The target was a winged helix DNA-binding domain-containing protein from Streptomycetaceae.

Target sequence: MNGLDPILHQPTRLTVLAFLSGCQEAEFSVVRDYCQVSDSVLSKTAAGLEAAGHLRARKGYVGKRPRTWLSATPQGRAALAAHLAALQRLVATAEAAGSASGRASDAVSGAEPEPGSAGADG

Starting minibinder sequence: SSEELIREIKKMLKELDEYNVEEIEDKNIRISIYRMAKILRIVLPAVKKLGGNEEVFKHAKIIARVIKGLLELIKKIKAQ

Folding the sequences together gives this model.
Amino acid sequence: MNGLDPILHQPTRLTVLAFLSGCQEAEFSVVRDYCQVSDSVLSKTAAGLEAAGHLRARKGYVGKRPRTWLSATPQGRAALAAHLAALQRLVATAEAAGSASGRASDAVSGAEPEPGSAGADG
Amino acid sequence: SSEELIREIKKMLKELDEYNVEEIEDKNIRISIYRMAKILRIVLPAVKKLGGNEEVFKHAKIIARVIKGLLELIKKIKAQ
């Protein structure tokens, strides 16, 4: 297994988890504005992360206005760290494979005019 | 670019290391500074060694951009 967490392949989910992992808690509107998404997109994203155990929502009030605060769980912070570790391993494997096949792409690298030959296939 | 991303991450780590957490009364901000630095110490070697891989670069860039935004928020709070 490559160890990549499929929940975190979605860029918005990764963004939200990374934001919350770097702080202890943030109001829903702060996360929304940072991610530049709608309320509904953030709500769906948070629900997915919560279902995975990576995020916790705390509901309350400021005055009479309902508010929601979001936080990354310890499991969610560990999942982010594991995701990066898995990406490091995956890339090391891909570099080994790419080095073995590097000769196939050398046919063009010796050409003088690079702009005109940039699209050439090896 | 990988080199530009590495430079940004190093700068953020330096800024985070320069905070005197004992001067910061808000426990939540102190914890945030610690966590941001911990995440960037994972991300930096990933970009240095593996930034040529599209998947690693994309994910590392997202995480670094997020941390940069958090650091800017903390700087705004402390400037007040």

All structures and binding outcomes described here were computational predictions, not measurements.

The first candidate combined V56R and L70V in helix 3 of the starting binder, which had no reliable placement on the target. The predicted binding verdict was that it worsened. The variant could not be placed reliably either, so no contacts explained the difference.

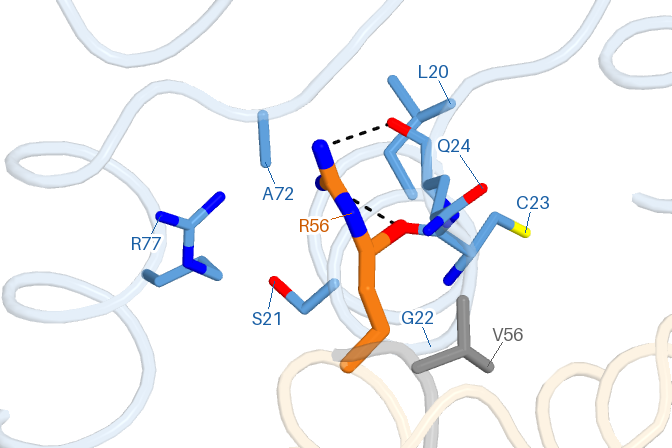
V56R near target Ser21, Gln24 and Arg77, with the old binder overlaid on the new pose (old side chain gray, new orange, target residues blue). The close-ups each come from a single predicted structure, whose polar contacts are dashed; the text follows the consensus of the predictions, so the two can differ.

L50V, in a binder loop, was paired with L70I in helix 3, again with no dependable contacts beforehand. By the model's reckoning, this variant was a weaker binder than the starting design, which remained the current lead. Its position was too uncertain to suggest a cause.

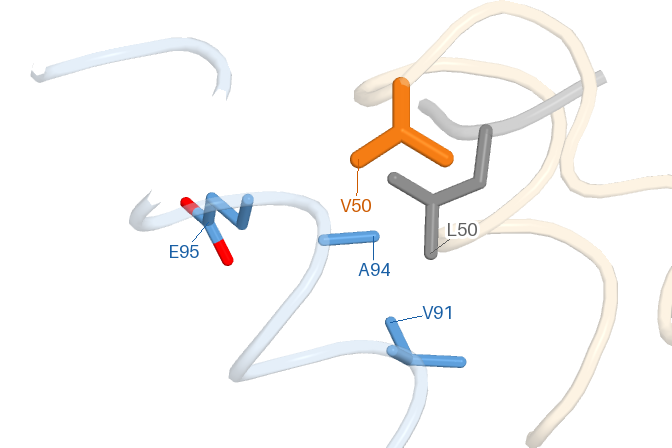
L50V near target Val91, Ala94 and Glu95, with the old binder overlaid on the new pose.

A46I in helix 2 and I74L in helix 3 were made together in the same unplaced binder. For this pair, the computed verdict was strongly favorable, and the candidate became the current lead. The binder now had a well-defined position, with its Ile46 against target Leu84, Leu87 and Gln88, while its Leu74 made no consistent contact. The larger side chain at 46 plausibly filled a hydrophobic patch beyond alanine's reach, although neither change was tested alone.

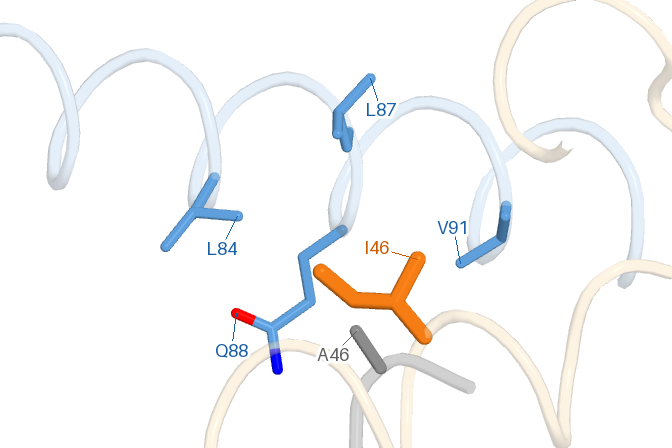
A46I with target Leu84, Leu87, Gln88 and Val91.

V56W replaced a helix 3 valine that rested against target Leu87, Leu90 and Val91. Predicted binding worsened sharply. No reliable docking remained, suggesting that the indole ring was too bulky for this hydrophobic site.

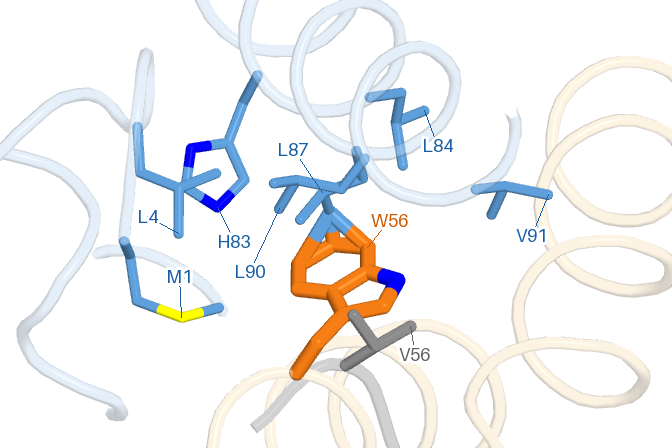
V56W with target Leu87, Leu90 and Val91.

K49I altered a helix 2 lysine that lay against target Val91. The model rated this variant a far weaker binder than the current lead. Its placement became uncertain. Isoleucine should suit a valine neighbor, so lysine's reach or charge may have mattered.

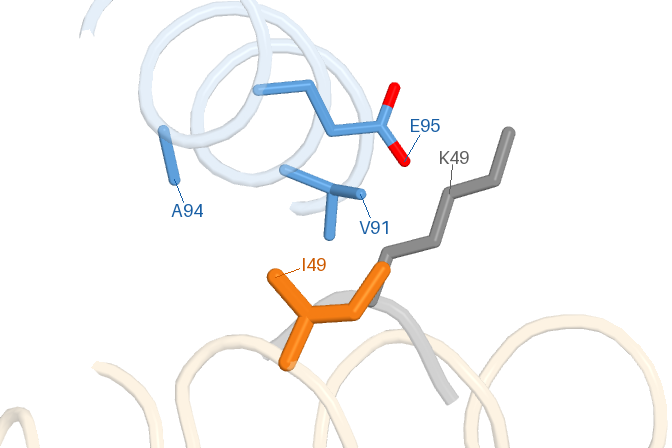
K49I with target Val91, Ala94 and Glu95.

I31L and R35M were combined in helix 2. Binder Ile31 had only grazed target Gln24, whereas binder Arg35 contacted target Ser21, Gly22 and the like-charged Arg77 and hydrogen-bonded to the Cys23 backbone. The modelled verdict was strongly unfavorable. The complex was no longer well defined, perhaps because methionine could not donate that hydrogen bond, though I31L may have contributed.

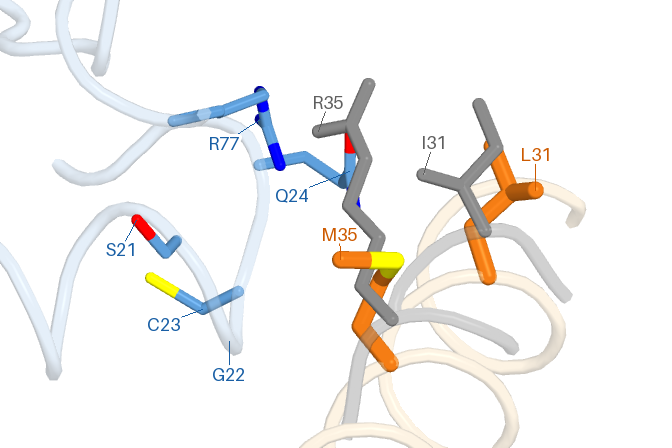
R35M and I31L with target Ser21 to Gln24 and Arg77.

K49E reversed the charge of the binder lysine beside target Val91. Computed binding worsened greatly. Glu49 held no stable contact, and although binder Asn53 reached target Val91, binder Ile46 and Val56 both left target Leu87. Repulsion from nearby target Glu95 was a possible cause, and a preference for positive charge would also fit K49I.

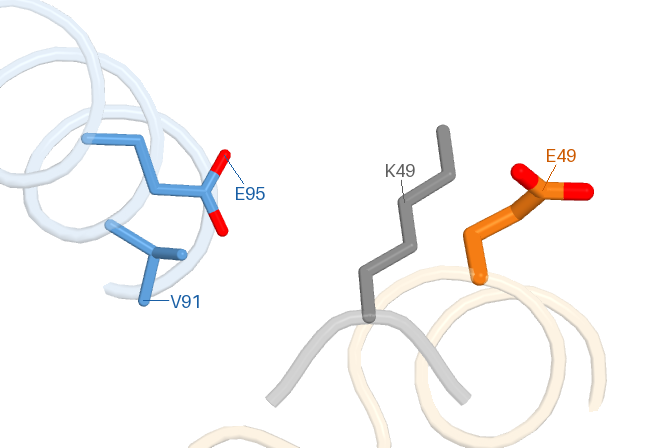
K49E with target Val91 and Glu95.

K76W changed a helix 3 lysine that just brushed target Tyr34. By the model's estimate, the variant bound about as well as the current lead, and it was not carried forward. Tryptophan found no lasting partner, suggesting that this peripheral position contributed little.

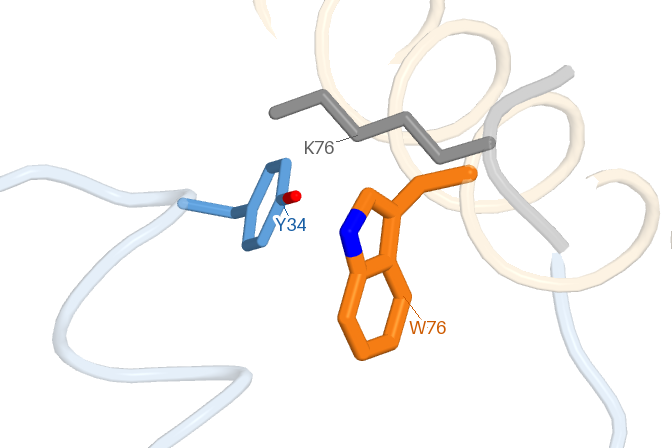
K76W with target Tyr34.

I63T replaced a helix 3 isoleucine seated on target Leu14 and Ala18. Here the predicted verdict was strongly unfavorable. The binder lost its defined position, probably because the smaller, polar threonine covered this nonpolar surface poorly.

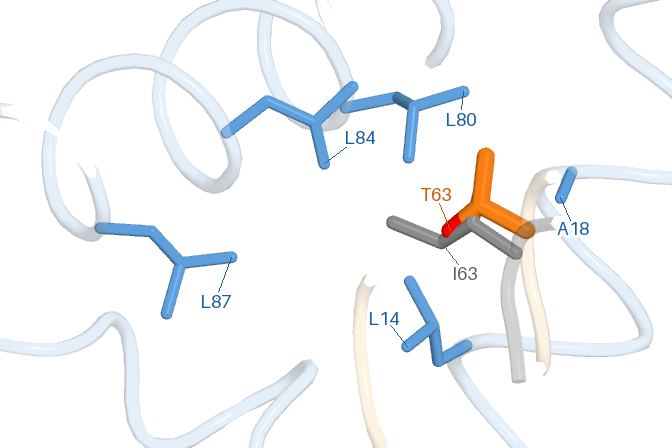
I63T with target Leu14, Ala18, Leu80 and Leu84.

I62V shortened the adjacent binder isoleucine, which touched target Pro11, Leu14 and Thr15. Modelled binding worsened markedly. No dependable arrangement emerged, which suggested that the fit was sensitive to losing even a single carbon.

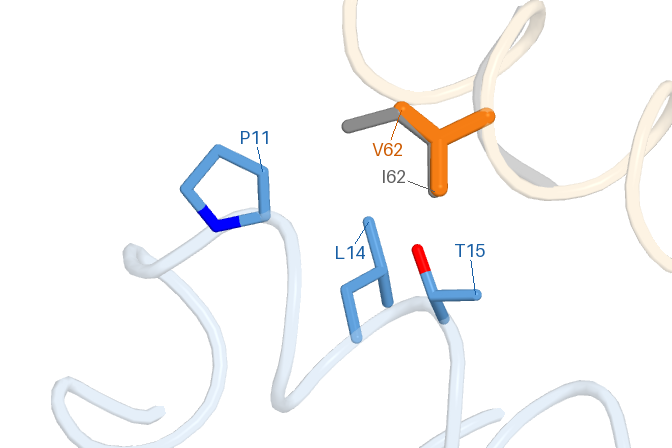
I62V with target Pro11, Leu14 and Thr15.

I39L and I42R changed two helix 2 isoleucines, the former lying on target Ser21 and Leu80 and the latter on target Leu84. The model judged this candidate a weaker binder than the current lead. Leu39 kept the same partners, while Arg42 retained target Leu84 and hydrogen-bonded to the target Ala81 backbone. Further contacts appeared with target His9 and Gln24, so the contacts did not explain the decline.

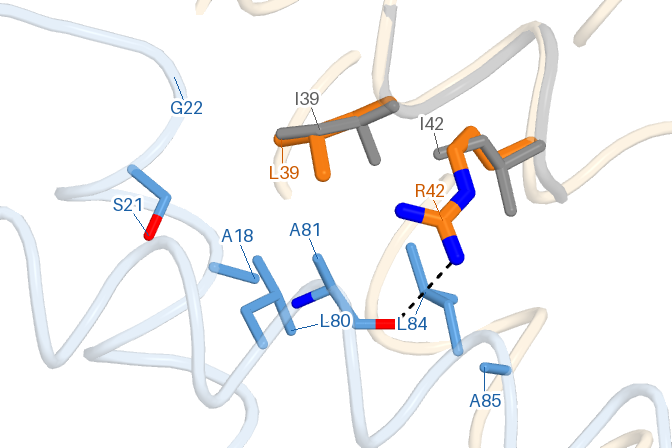
I39L and I42R with target Ser21, Leu80, Ala81 and Leu84.

H59V and I63L were paired in helix 3. Binder His59 had hydrogen-bonded to target His83 and contacted Leu14 and Leu87, while binder Ile63 covered target Leu14 and Ala18. For this combination, the computed verdict was highly unfavorable. Val59 scarcely reached the target, Leu63 lost target Ala18, and binder Arg35 shifted its backbone hydrogen bond from target Cys23 to Ser21. Both the missing histidine bond and the looser packing could have been responsible.

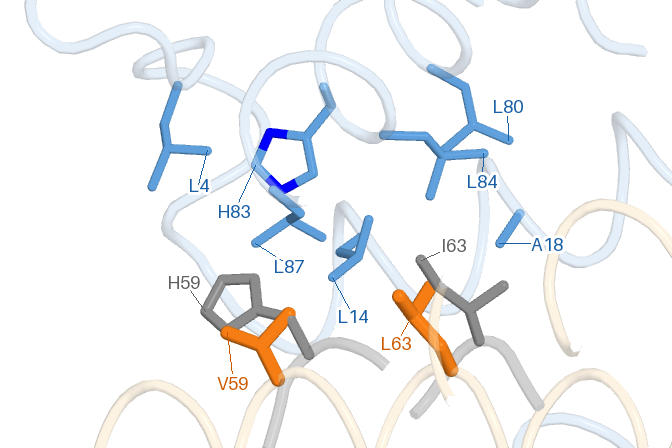
H59V and I63L with target Leu14, Ala18, His83 and Leu87.

I39V trimmed the binder isoleucine spanning target Ser21 and Leu80. Predicted binding worsened substantially. Val39 only skimmed target Leu84, and binder Arg35 lost its hold on target Ser21, Gly22 and Cys23. Position 39 apparently needed the extra length, consistent with leucine having preserved its contacts.

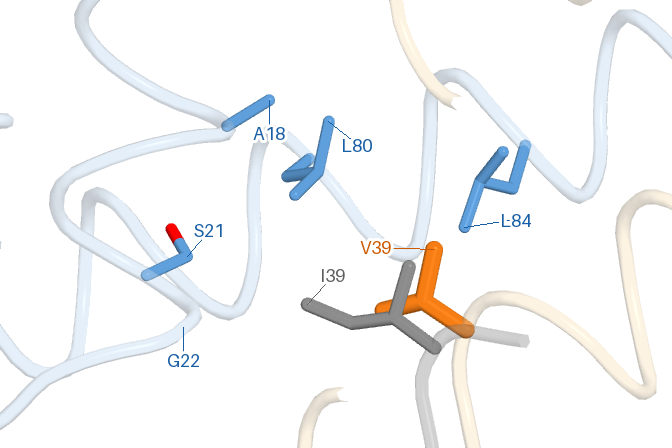
I39V with target Ser21, Gly22, Leu80 and Leu84.

E55G was combined with L70V in helix 3. Binder Glu55 had lightly touched target Asn2, Leu4 and His9, and binder Leu70 sat against target Phe19, Gly22 and Cys23. By the model's reckoning, the variant was much weaker than the current lead. It could not be docked with confidence. Glycine may have destabilized the helix, or valine may have fallen short of leucine's partners.

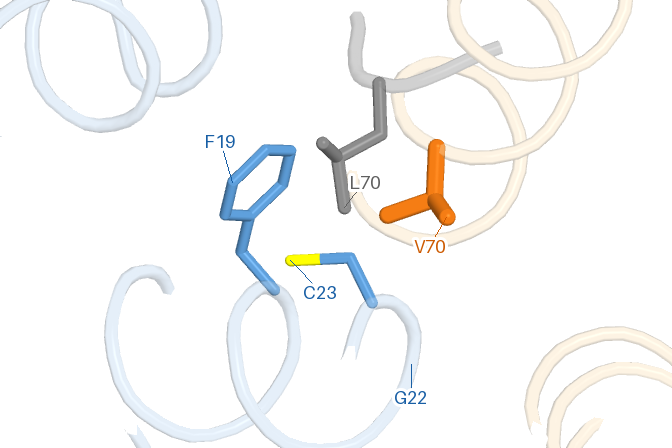
L70V with target Phe19, Gly22 and Cys23.

E55R with L70V altered the same two binder residues and their contacts, this time reversing the charge at 55. The modelled verdict was strongly unfavorable. Placement was again unreliable. Every candidate containing L70V had fared worse, which pointed to the shorter side chain, although that change was never isolated.

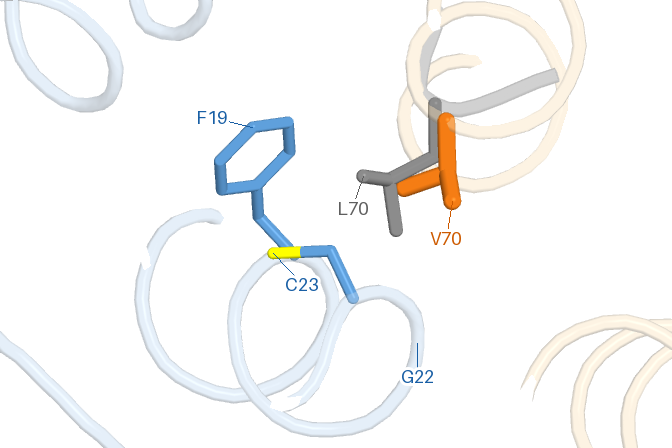
L70V with target Phe19, Gly22 and Cys23.

V66A reduced a helix 3 valine facing target Thr15, Ala18 and Phe19. Predicted binding improved, and the change joined A46I and I74L in the current lead. Ala66 kept the same partners. Binder Glu55, Ile63 and Leu73 gained packing against target Leu4, Leu80 and Val30, respectively, while binder Arg35 left target Ser21. A small, helix-favoring residue probably let the helix settle closer.

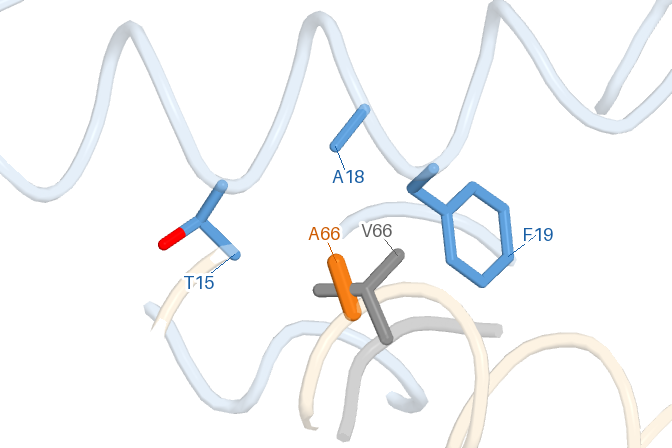
V66A with target Thr15, Ala18 and Phe19.

I39F and L73H were made on this lead, where binder Ile39 contacted target Ser21 and Leu80, and Leu73 in binder helix 3 contacted target Val30 and Tyr34. The model rated the variant a far weaker binder. The binder moved, bringing Phe39 onto target Leu84, Leu87 and Gln88, and His73 onto target Phe19. Either ring may have been incompatible with the original fit.

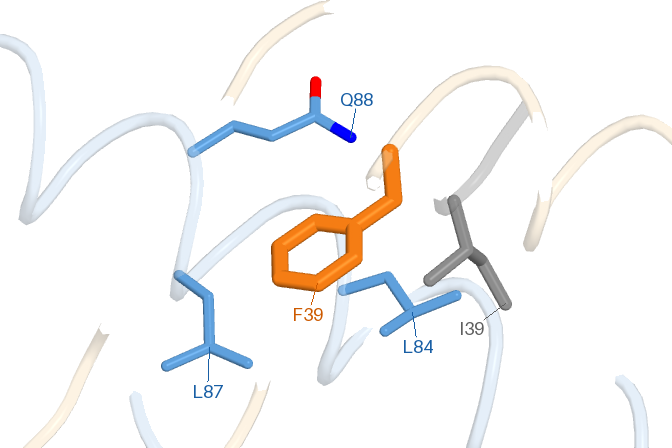
I39F near target Leu84, Leu87 and Gln88, with the old binder overlaid on the new pose.

A66S added a hydroxyl to the binder alanine facing target Thr15, Ala18 and Phe19. The computed verdict was neutral, and alanine was retained. Ser66 hydrogen-bonded to the backbone of target Thr15 and Phe19 but packed only against Thr15. The new bonds may have offset the lost packing, with small size mattering most.

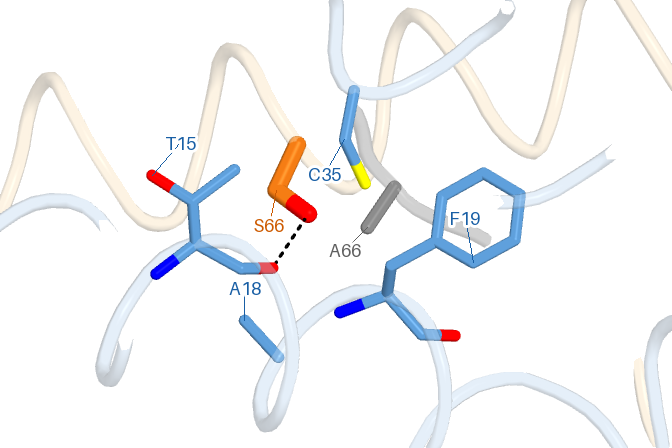
A66S with target Thr15, Ala18, Phe19 and Cys35.

I63P and L73E replaced binder Ile63, which contacted target Leu14, Ala18, Leu80 and Leu84, and binder Leu73, which lay on target Val30 and Tyr34. Modelled binding worsened severely. Pro63 made only glancing contact, Glu73 had no stable partner, and binder Glu55 and His59 also lost contacts. Proline likely distorted helix 3, and glutamate probably suited its hydrophobic site poorly.

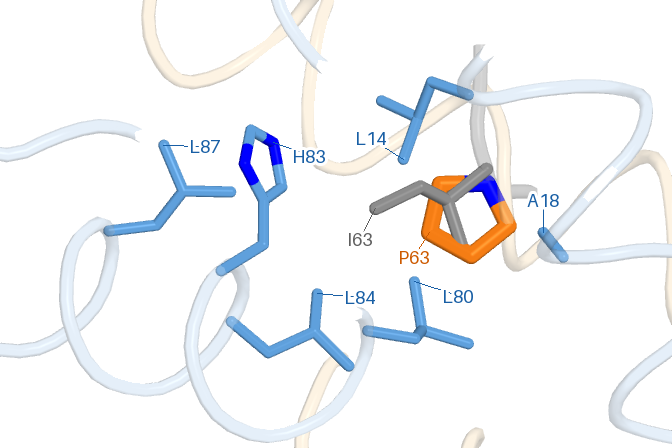
I63P with target Leu14, Ala18, Leu80 and Leu84.

The best design overall carried A46I, I74L and V66A. It had a confidently modelled interface and was predicted to bind far better than the start.

Final sequence: SSEELIREIKKMLKELDEYNVEEIEDKNIRISIYRMAKILRIVLPIVKKLGGNEEVFKHAKIIARAIKGLLELLKKIKAQ

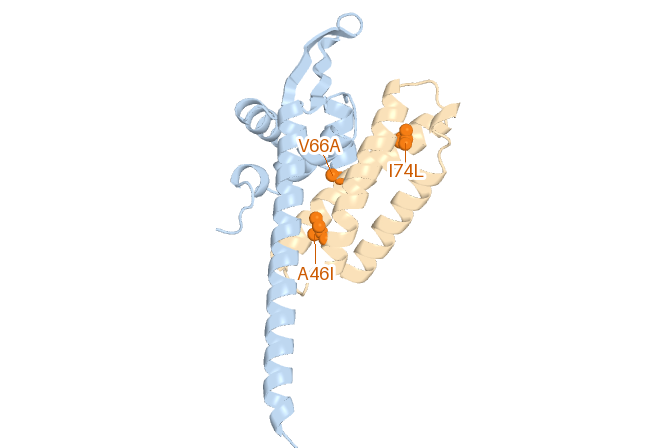
The final complex, with the target pale blue, the binder pale orange and side chains differing from the start as orange spheres.

Taken together, the predictions favored closely sized aliphatic side chains along binder helices 2 and 3. Binder Ile46 and Val56 covered the target surface around Leu87, binder Ile39 bridged target Ser21 and Leu80, and binder Ile62 and Ile63 sat around target Leu14. Binder Leu70 and Leu73 extended the interface to target Phe19 and Tyr34, while position 66 did best with a small residue, alanine or serine. The favored designs also kept binder Lys49 beside target Val91, and hydrogen bonds from binder Ser32, Arg35 and His59 to the target's Gly22 backbone, Cys23 backbone and His83, respectively.

Single changes argued against shortening binder Ile39 or Ile62, placing a small polar residue at 63, adding aromatic bulk at 56, or replacing Lys49 with isoleucine or glutamate. The evidence for the preferred residues at 35, 46, 59, 70 and 73 came from paired changes and was less certain. Binder position 76, at the edge of the interface, tolerated a very different side chain with no predicted gain.